# Designing a nanobody against a MazG domain

The target is the bacterial NTP pyrophosphohydrolase MazG putative catalytic core domain-containing protein.

Target sequence: MSNTMFPINHALNGGDDCPTECGDWLSDVGAEIHANKLRHGWKVTTSEDWEDQHEIPAVLALIHSEVSEALEAFRKNDRANFEEELADIGIRLIGLSHGMGIDLKTAIFEKVRRNRVREYRHGGKRV

Starting nanobody binder, numbered sequentially: QVQLVESGGGLVQAGGSLRLSCTASGYTGVFDVMAWYRQAPGKERELVAAITRGGSAIYADSVKGRFTISRDNTKNTVSLQMDSLKPEDTAVYYCNAIDKYKEYGGYEDFWGQGTQVTVSS

Predicted complex (target, then binder):
């Protein structure tokens, strides 16, 4: 009779991921971006900025700028710069979400879950 | 010292056109984003249009198809062509320029003093 001391639980514990019980590296990165912005004297986004018509439009315009630079890098066959521009998009998106108090991890998982149960295009029936 | 100077504001009849211009001085680089904001009496300041270094533009829905933003990177100039003007376009229009820092997603921005646009019926 073998005693199963091996971690069969590793295989089973990952069967149903739960956003609230999983690690939240998006929140950890957001906190680091926030702290570093403060240390260097940069403005941080806050929930109060929803009422101000500048900060959020500025950050979204900057994300658009990074997307444009990523496209230019792709057109120039510059893989290294393309990857850096994608990272810049991420930094600005995560920083915005964190400053606004948005739980980006949960929002993404809920959207992915919702999309998983959507019907196939056009309801699946053609005729 | 970076300074943004707007020009081209004024009084115009509904259906008319104006072209706003803004030139930066004291800056030798190319701004990552240049933009126009406006503030009508009793309202919050709002984005009208923004344009990236590469020429990609975004617009507020209320001005799409009527306004065109453009820039000249060699002169650090941004312009707003405003066609089919309406009384609700009446506002102070502000030039904005953004210089970004890659580290930590920082940025620094600069503002003009604003130029009045008045559209009469």
């Amino acid at each position: 009779m073998s005693n199963t001391m091996f971690p069969i639980n590793h295989a089973l514990n990952g069967g149903d991921d739960c956003p609230t019980e999983c690690g939240d590296w998006l929140s950890d990165v957001g906190a680091e971006i926030h702290a570093n912005k403060l240390r260097h004297g940069w403005k941080v986004t806050t929930s109060e900025d929803w009422e101000d018509q500048h900060e959020i439009p500025a950050v979204l315009a900057l994300i658009h700028s990074e997307v444009s630079e990523a496209l230019e890098a792709f057109r120039k066959n510059d893989r290294a710069n393309f990857e850096e521009e994608l990272a810049d998009i991420g930094i600005r998106l995560i920083g915005l979400s964190h400053g606004m108090g948005i739980d980006l991890k949960t929002a993404i998982f809920e959207k992915v879950r919702r999309n998983r149960v959507r019907e196939y295009r056009h309801g699946g029936k053609r005729v | 010292q970076v300074q943004l100077v707007e020009s081209g504001g004024g009084l115009v009849q509904a259906g008319g056109s104006l072209r706003l211009s803004c030139t930066a001085s004291g800056y030798t680089g190319v701004f990552d984003v240049m933009a126009w904001y406006r503030q009508a009496p009793g309202k919050e300041r709002e984005l009208v249009a923004a344009i990236t270094r590469g020429g990609s533009a975004i617009y507020a829905d209320s001005v799409k198809g009527r306004f065109t933003i453009s820039r000249d990177n060699t002169k650090n100039t941004v312009s707003l062509q405003m066609d089919s003007l309406k009384p609700e376009d009446t506002a102070v229009y502000y030039c904005n320029a953004i210089d970004k820092y890659k580290e930590y997603g920082g940025y620094e921005d600069f503002w003009g003093q604003g130029t009045q646009v008045t559209v009469s019926s």

All structures and binding outcomes here are computed predictions, not measurements.

## Trial 1

True or false: the T52D/I58L variant would outperform the starting design in binding.

Result: True, it is predicted to outperform it. In the binder's CDR2, Asp52 gives up threonine's contact with target His64, stays against Ser65 and adds a hydrogen bond to Ser68, whose hydroxyl suits a carboxylate. Binder Leu58 keeps target His64 and also reaches Ala61. Either change may help, and both carry forward into the incumbent, the best design so far.

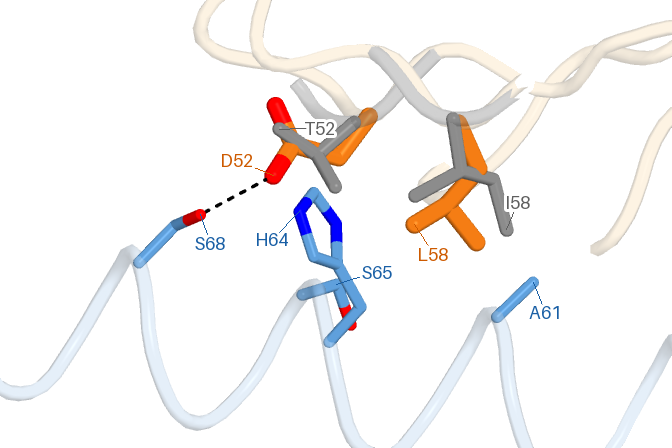
T52D/I58L beside target Ala61, His64, Ser65 and Ser68, with old side chains gray, new ones orange and target residues blue. Here and below, any dashes link polar atoms that lie close in one sampled model; the description keeps to bonds found in a majority of the models.

## Trial 2

What is the expected effect of I98L/D99I on binding?

Result: It is expected to enhance binding. In the binder's CDR3, Leu98 rests against target Ala58 and Leu62 as isoleucine did, while position 99 makes no lasting target contact before or after. Two hydrogen bonds to target His54 disappear, and binder Glu103 meets target Trp42. These contacts do not clearly explain the gain. Both changes join the incumbent.

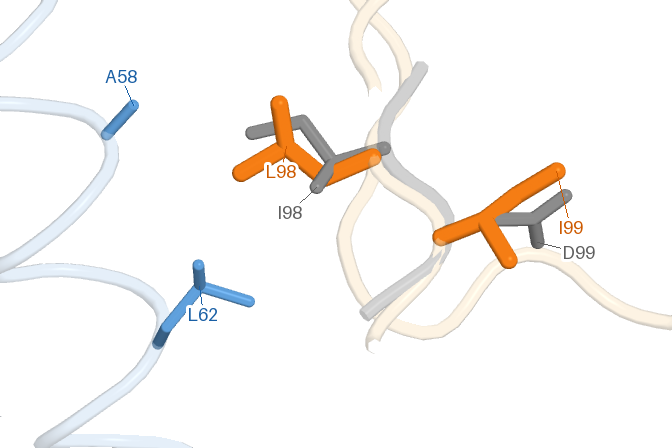
I98L/D99I with target Ala58 and Leu62.

## Trial 3

Suppose someone swaps in S56R/Y107H. Is that an upgrade for binding?

Result: No, a predicted downgrade. Binder Arg56 hydrogen-bonds to target Ser68 but brings positive charge near Arg75. Binder His107 keeps the hydrogen bond to target Glu55 but loses tyrosine's packing against Lys43 and Ala58. Repulsion, reduced packing or both may be responsible. The incumbent stays.

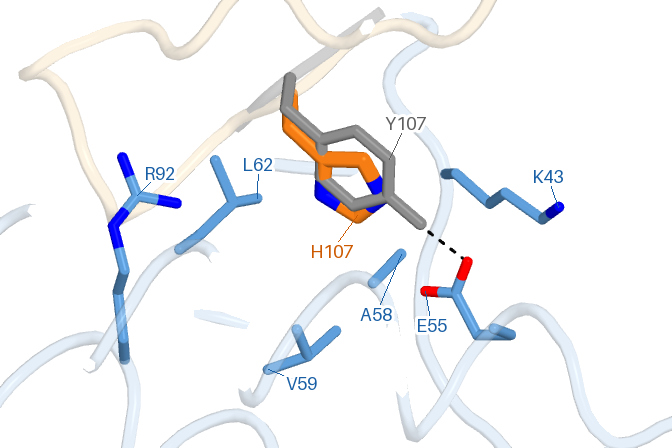
Y107H with target Lys43, Glu55, Ala58, Val59, Leu62 and Arg92.

## Trial 4

Does K102F/D109S make the binder less effective?

Result: No, it is predicted to be about equally effective. Binder Lys102 has no steady partner in the incumbent, and phenylalanine only grazes target Asp88. Binder position 109 trades a salt bridge with target Lys43 for a hydrogen bond to His54, possibly an even exchange. Neither change is kept.

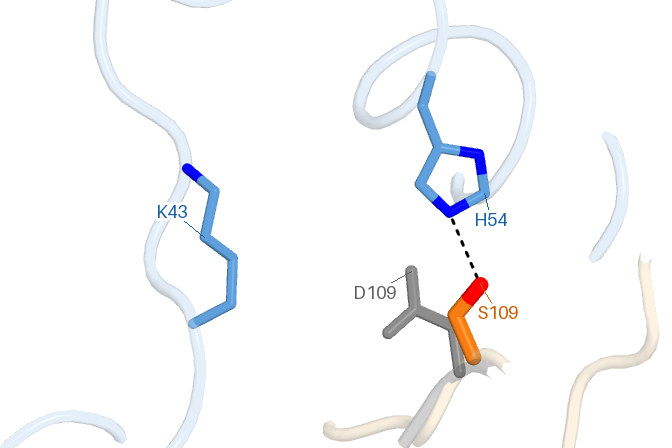
D109S with target Lys43 and His54.

## Trial 5

True or false: S56N/Y101F would outperform the incumbent in binding.

Result: False, the two roughly tie in the prediction. Binder Asn56 settles against target Ser68, which serine only brushed. Binder Phe101 meets target Trp42 as tyrosine did, suggesting that the hydroxyl contributes little. The incumbent stays.

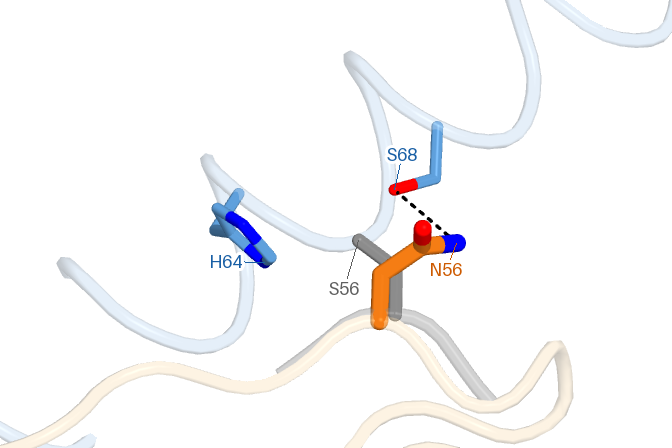
S56N with target His64 and Ser68.

## Trial 6

What effect should G105D/Y107F have on binding?

Result: It is expected to diminish binding. Binder Asp105 adds packing and a salt bridge to target Lys37, while binder Phe107 lacks the hydroxyl that bonded to target Glu55. Binder Lys100 and Tyr104 also lose target Arg92 and Ile33, respectively. The losses may outweigh the new contacts, and both changes are dropped.

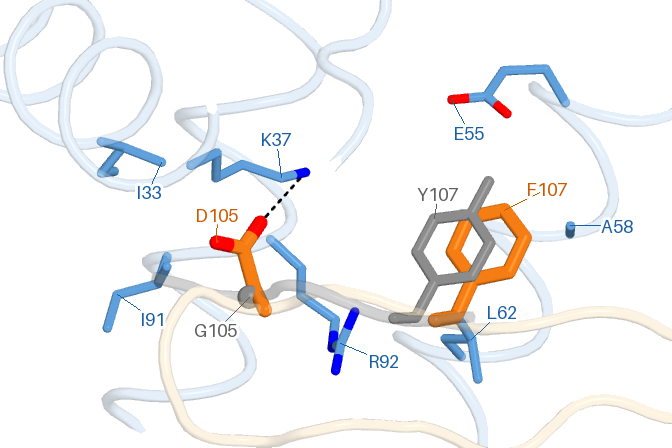
G105D/Y107F with target Ile33, Lys37, Glu55, Ala58, Leu62, Ile91 and Arg92.

## Trial 7

Would swapping in D52S/Y101W be an upgrade?

Result: No, a downgrade in modelled binding. The shorter binder Ser52 loses the hydrogen bond to target Ser68, and binder Lys100 loses its bond to target Ser65. Binder Trp101 adds bulk but still meets only target Trp42. The missing bonds are a plausible cause, though the larger ring may contribute. The incumbent stays.

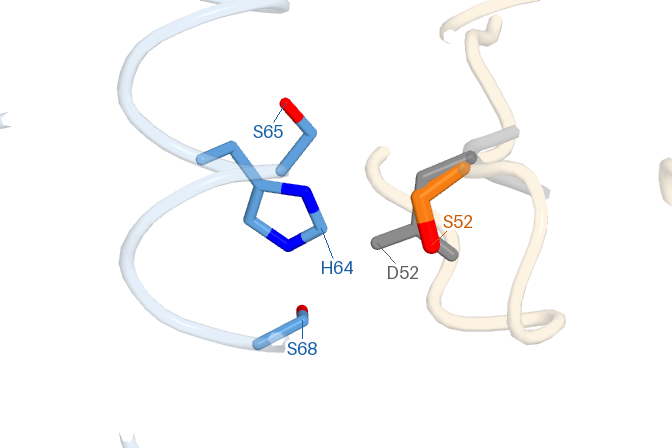
D52S with target His64, Ser65 and Ser68.

## Trial 8

Does A50S/Y104V render the binder less effective?

Result: Yes, it is predicted to bind less well. Binder position 50, in CDR2, only skims target Ala61 either way. In CDR3, binder Tyr104 spans target Ile33, Asn36, His40 and Trp42, whereas valine reaches just Asn36 and Trp42. This broad patch seems to suit a large ring. Neither change is kept.

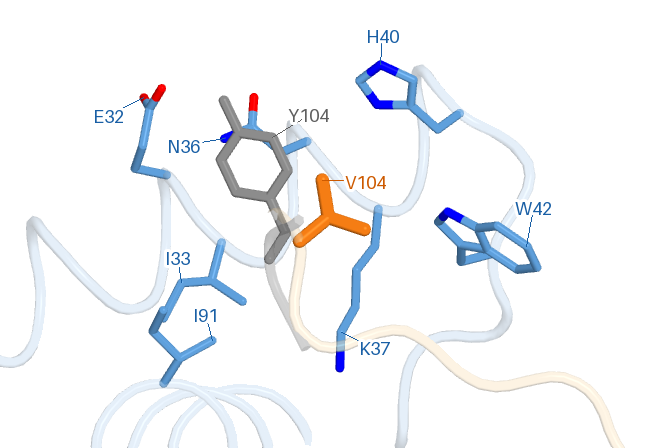
Y104V with target residues including Ile33, Asn36, His40 and Trp42.

## Trial 9

True or false: L58A/G105D would bind better than the incumbent.

Result: False, it is predicted to underperform by a wide margin. Binder Ala58 loses leucine's contacts with target Ala61 and His64, and the binder's framework residues Tyr37 and Leu47 leave target Pro57. Binder Asp105 again pairs with target Lys37, apparently without making up for the lost packing. The incumbent stays.

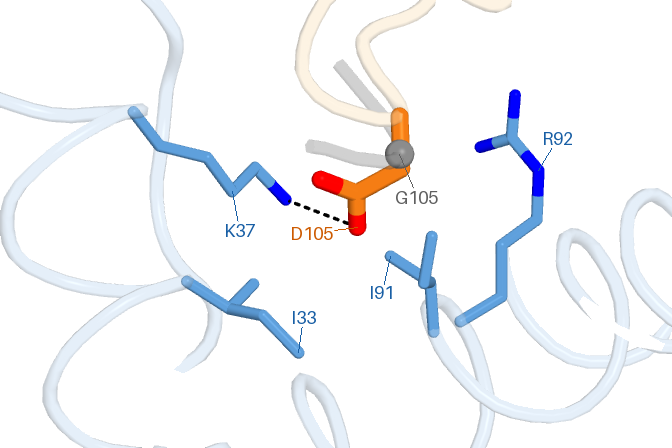
G105D with target Ile33, Lys37, Ile91 and Arg92.

## Trial 10

What is the expected effect of Y104I/G106D?

Result: It is expected to diminish binding greatly. Binder Ile104 retains only target Trp42 from tyrosine's patch. Binder Asp106 lies against target Lys37 and Trp42 and bonds to Arg92 through its backbone, where glycine made only glancing contact. Losing the ring, glycine's flexibility or both could explain the drop. Both changes are discarded.

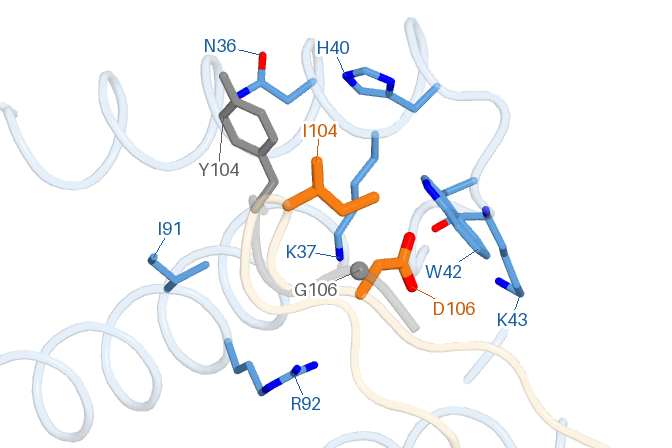
Y104I/G106D with target residues including Asn36, Lys37, His40, Trp42 and Arg92.

## Trial 11

Suppose Y101Q/Y104N is swapped in. Is that an upgrade?

Result: No, a predicted downgrade. Binder Gln101 still meets target Trp42. Binder Asn104 gains a hydrogen bond to target His40 but no longer reaches Ile33. Polar amides may be poor substitutes for aromatic surfaces here. The incumbent stays.

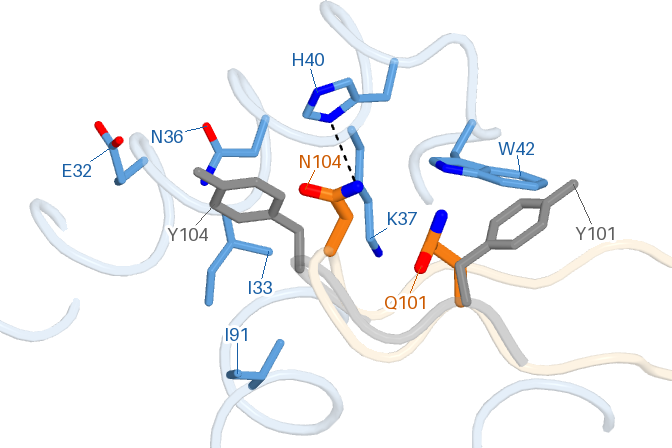
Y101Q/Y104N with target residues including Ile33, Asn36, His40 and Trp42.

## Trial 12

Does S56N/Y104H make the binder less effective?

Result: Yes, computed binding is weaker. Binder Asn56, like serine, only brushes target His64 and Ser68. Binder His104 keeps target Asn36 and His40 but loses Ile33 and Trp42. Since S56N also appears in the tie of trial 5, the smaller ring is the likelier cause, though it is not tested alone. Neither change is kept.

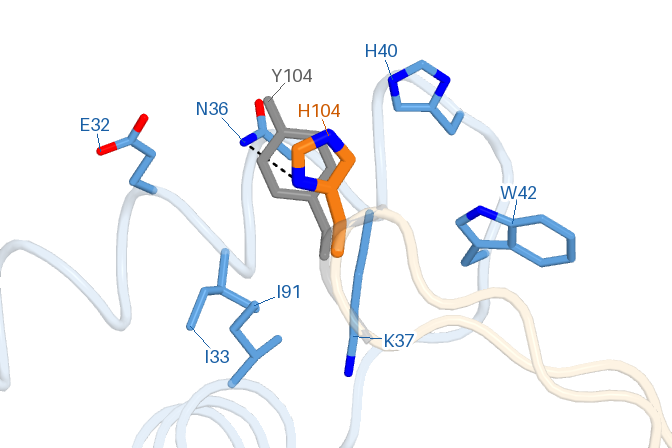
Y104H with target residues including Ile33, Asn36, His40 and Trp42.

## Trial 13

True or false: L98I/Y107F would outperform the incumbent.

Result: False, it is predicted to underperform. Binder position 98 returns to isoleucine and still touches target Ala58 and Leu62. Binder Phe107 adds target Val59 but loses the hydrogen bond to Glu55. That bond may matter, although this variant also undoes half of trial 2. The incumbent stays.

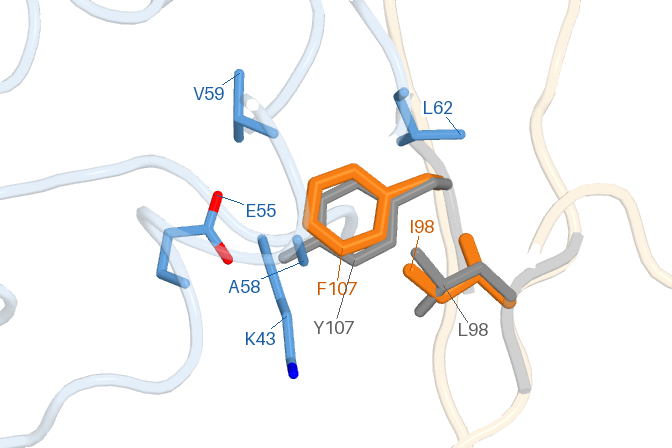
L98I/Y107F with target Lys43, Glu55, Ala58, Val59 and Leu62.

## Trial 14

How is V33Y/S56F expected to affect binding?

Result: It is expected to diminish binding sharply. Binder Tyr33, in CDR1, meets only target Ala61, as valine did. Binder Phe56 leans on target His64, while binder Leu58 loses that contact and binder Asp52 stops packing against target Ser65. The added bulk may displace well-seated neighbours. Both changes are dropped.

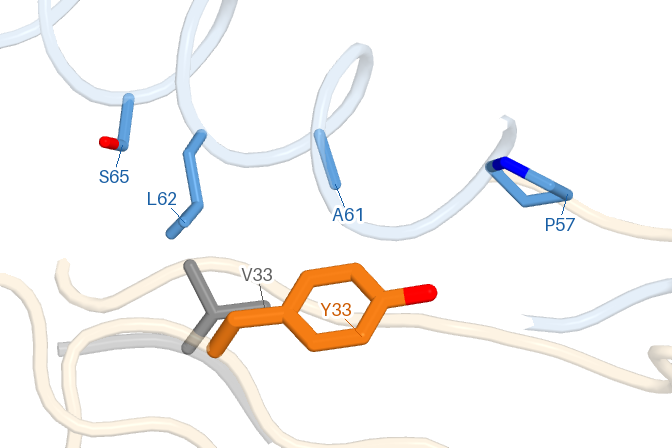
V33Y with target Pro57, Ala61, Leu62 and Ser65.

## Trial 15

Would V33T/K100S be an upgrade for binding?

Result: No, a large predicted downgrade. Binder Lys100 forms salt bridges with target Glu66 and Glu69, hydrogen-bonds to Ser65 and lies against Leu62 and Arg92. Serine offers only a hydrogen bond to target Arg92. Binder Thr33 also loosens the contact with target Ala61. Removing a long, positive side chain from an acidic patch probably hurts, but the two effects are not separated. The incumbent stays.

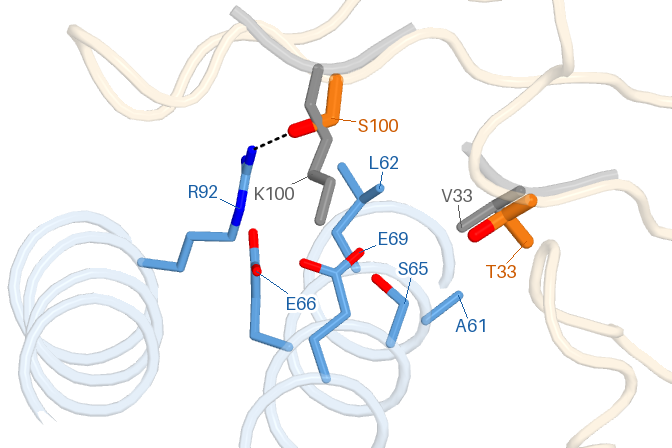
V33T/K100S with target Ala61, Leu62, Ser65, Glu66, Glu69 and Arg92.

## Trial 16

Does Y104I/G105L render the binder less effective?

Result: Yes, it is predicted to be far less effective. Binder Ile104 picks up target Lys37 but loses Ile33 and Asn36. Binder Leu105 keeps the backbone bond to target Arg92 and adds packing against Asp88, Ile91 and Arg92, while binder Lys100 loses its contact with that arginine. The loop may fit less well without its ring and glycine. Neither change is kept.

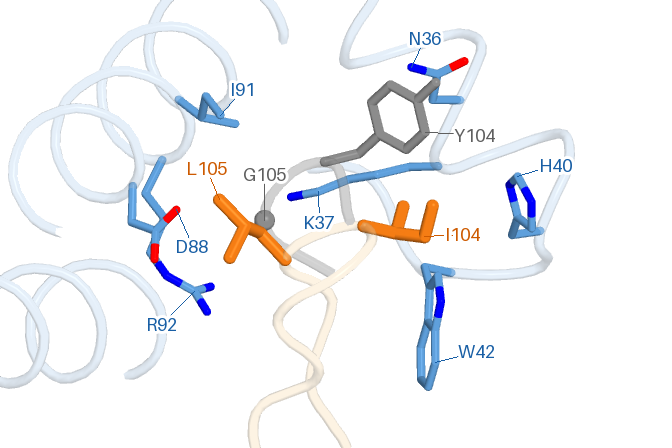
Y104I/G105L with target Asn36, Lys37, His40, Trp42, Asp88, Ile91 and Arg92.

## The best design

The best design is the incumbent from trial 2, carrying T52D/I58L/I98L/D99I. It is predicted to bind far better than the start, and its interface is modelled with confidence.

Final sequence: QVQLVESGGGLVQAGGSLRLSCTASGYTGVFDVMAWYRQAPGKERELVAAIDRGGSALYADSVKGRFTISRDNTKNTVSLQMDSLKPEDTAVYYCNALIKYKEYGGYEDFWGQGTQVTVSS

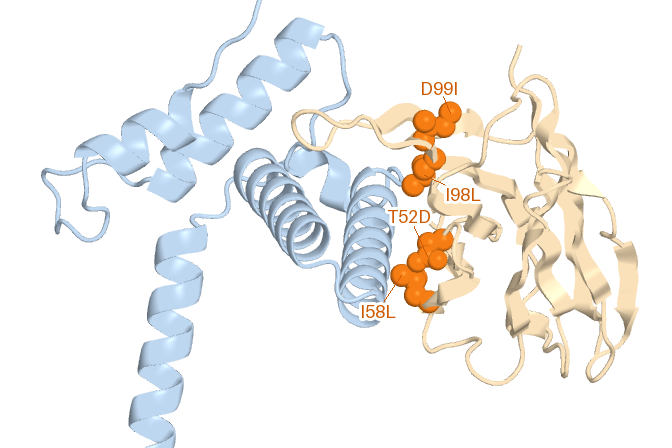
The final complex, with the target pale blue, the binder pale orange and side chains that differ from the start as orange spheres.

## What this target wants from a binder

Because the changes come in pairs, preferences at single positions are inferences.

In the binder's CDR3, the predictions favor a long, positive Lys100 facing target Glu66 and Glu69, and a broad aromatic Tyr104 across target Ile33, Asn36, His40 and Trp42. They also favor binder Tyr107, which combines packing against target Ala58 and Leu62 with a hydrogen bond to Glu55, and the binder's hydrophobic Leu98 and Ile99 pair.

In CDR2, they favor a hydrogen-bond acceptor, Asp52, that reaches target Ser68, and an aliphatic Leu58 against target Ala61 and His64. The binder's framework residues Tyr37, Leu47 and Trp111 complete the interface around target His54 and Pro57.

The predictions argue against shortening binder positions 58 or 100, replacing Tyr104 or Tyr107, adding bulk at 33 and 56, or placing positive charge near target Arg75. Variants that replace binder Gly105 or Gly106 also fare worse despite new contacts, so extra contacts alone do not ensure better predicted binding.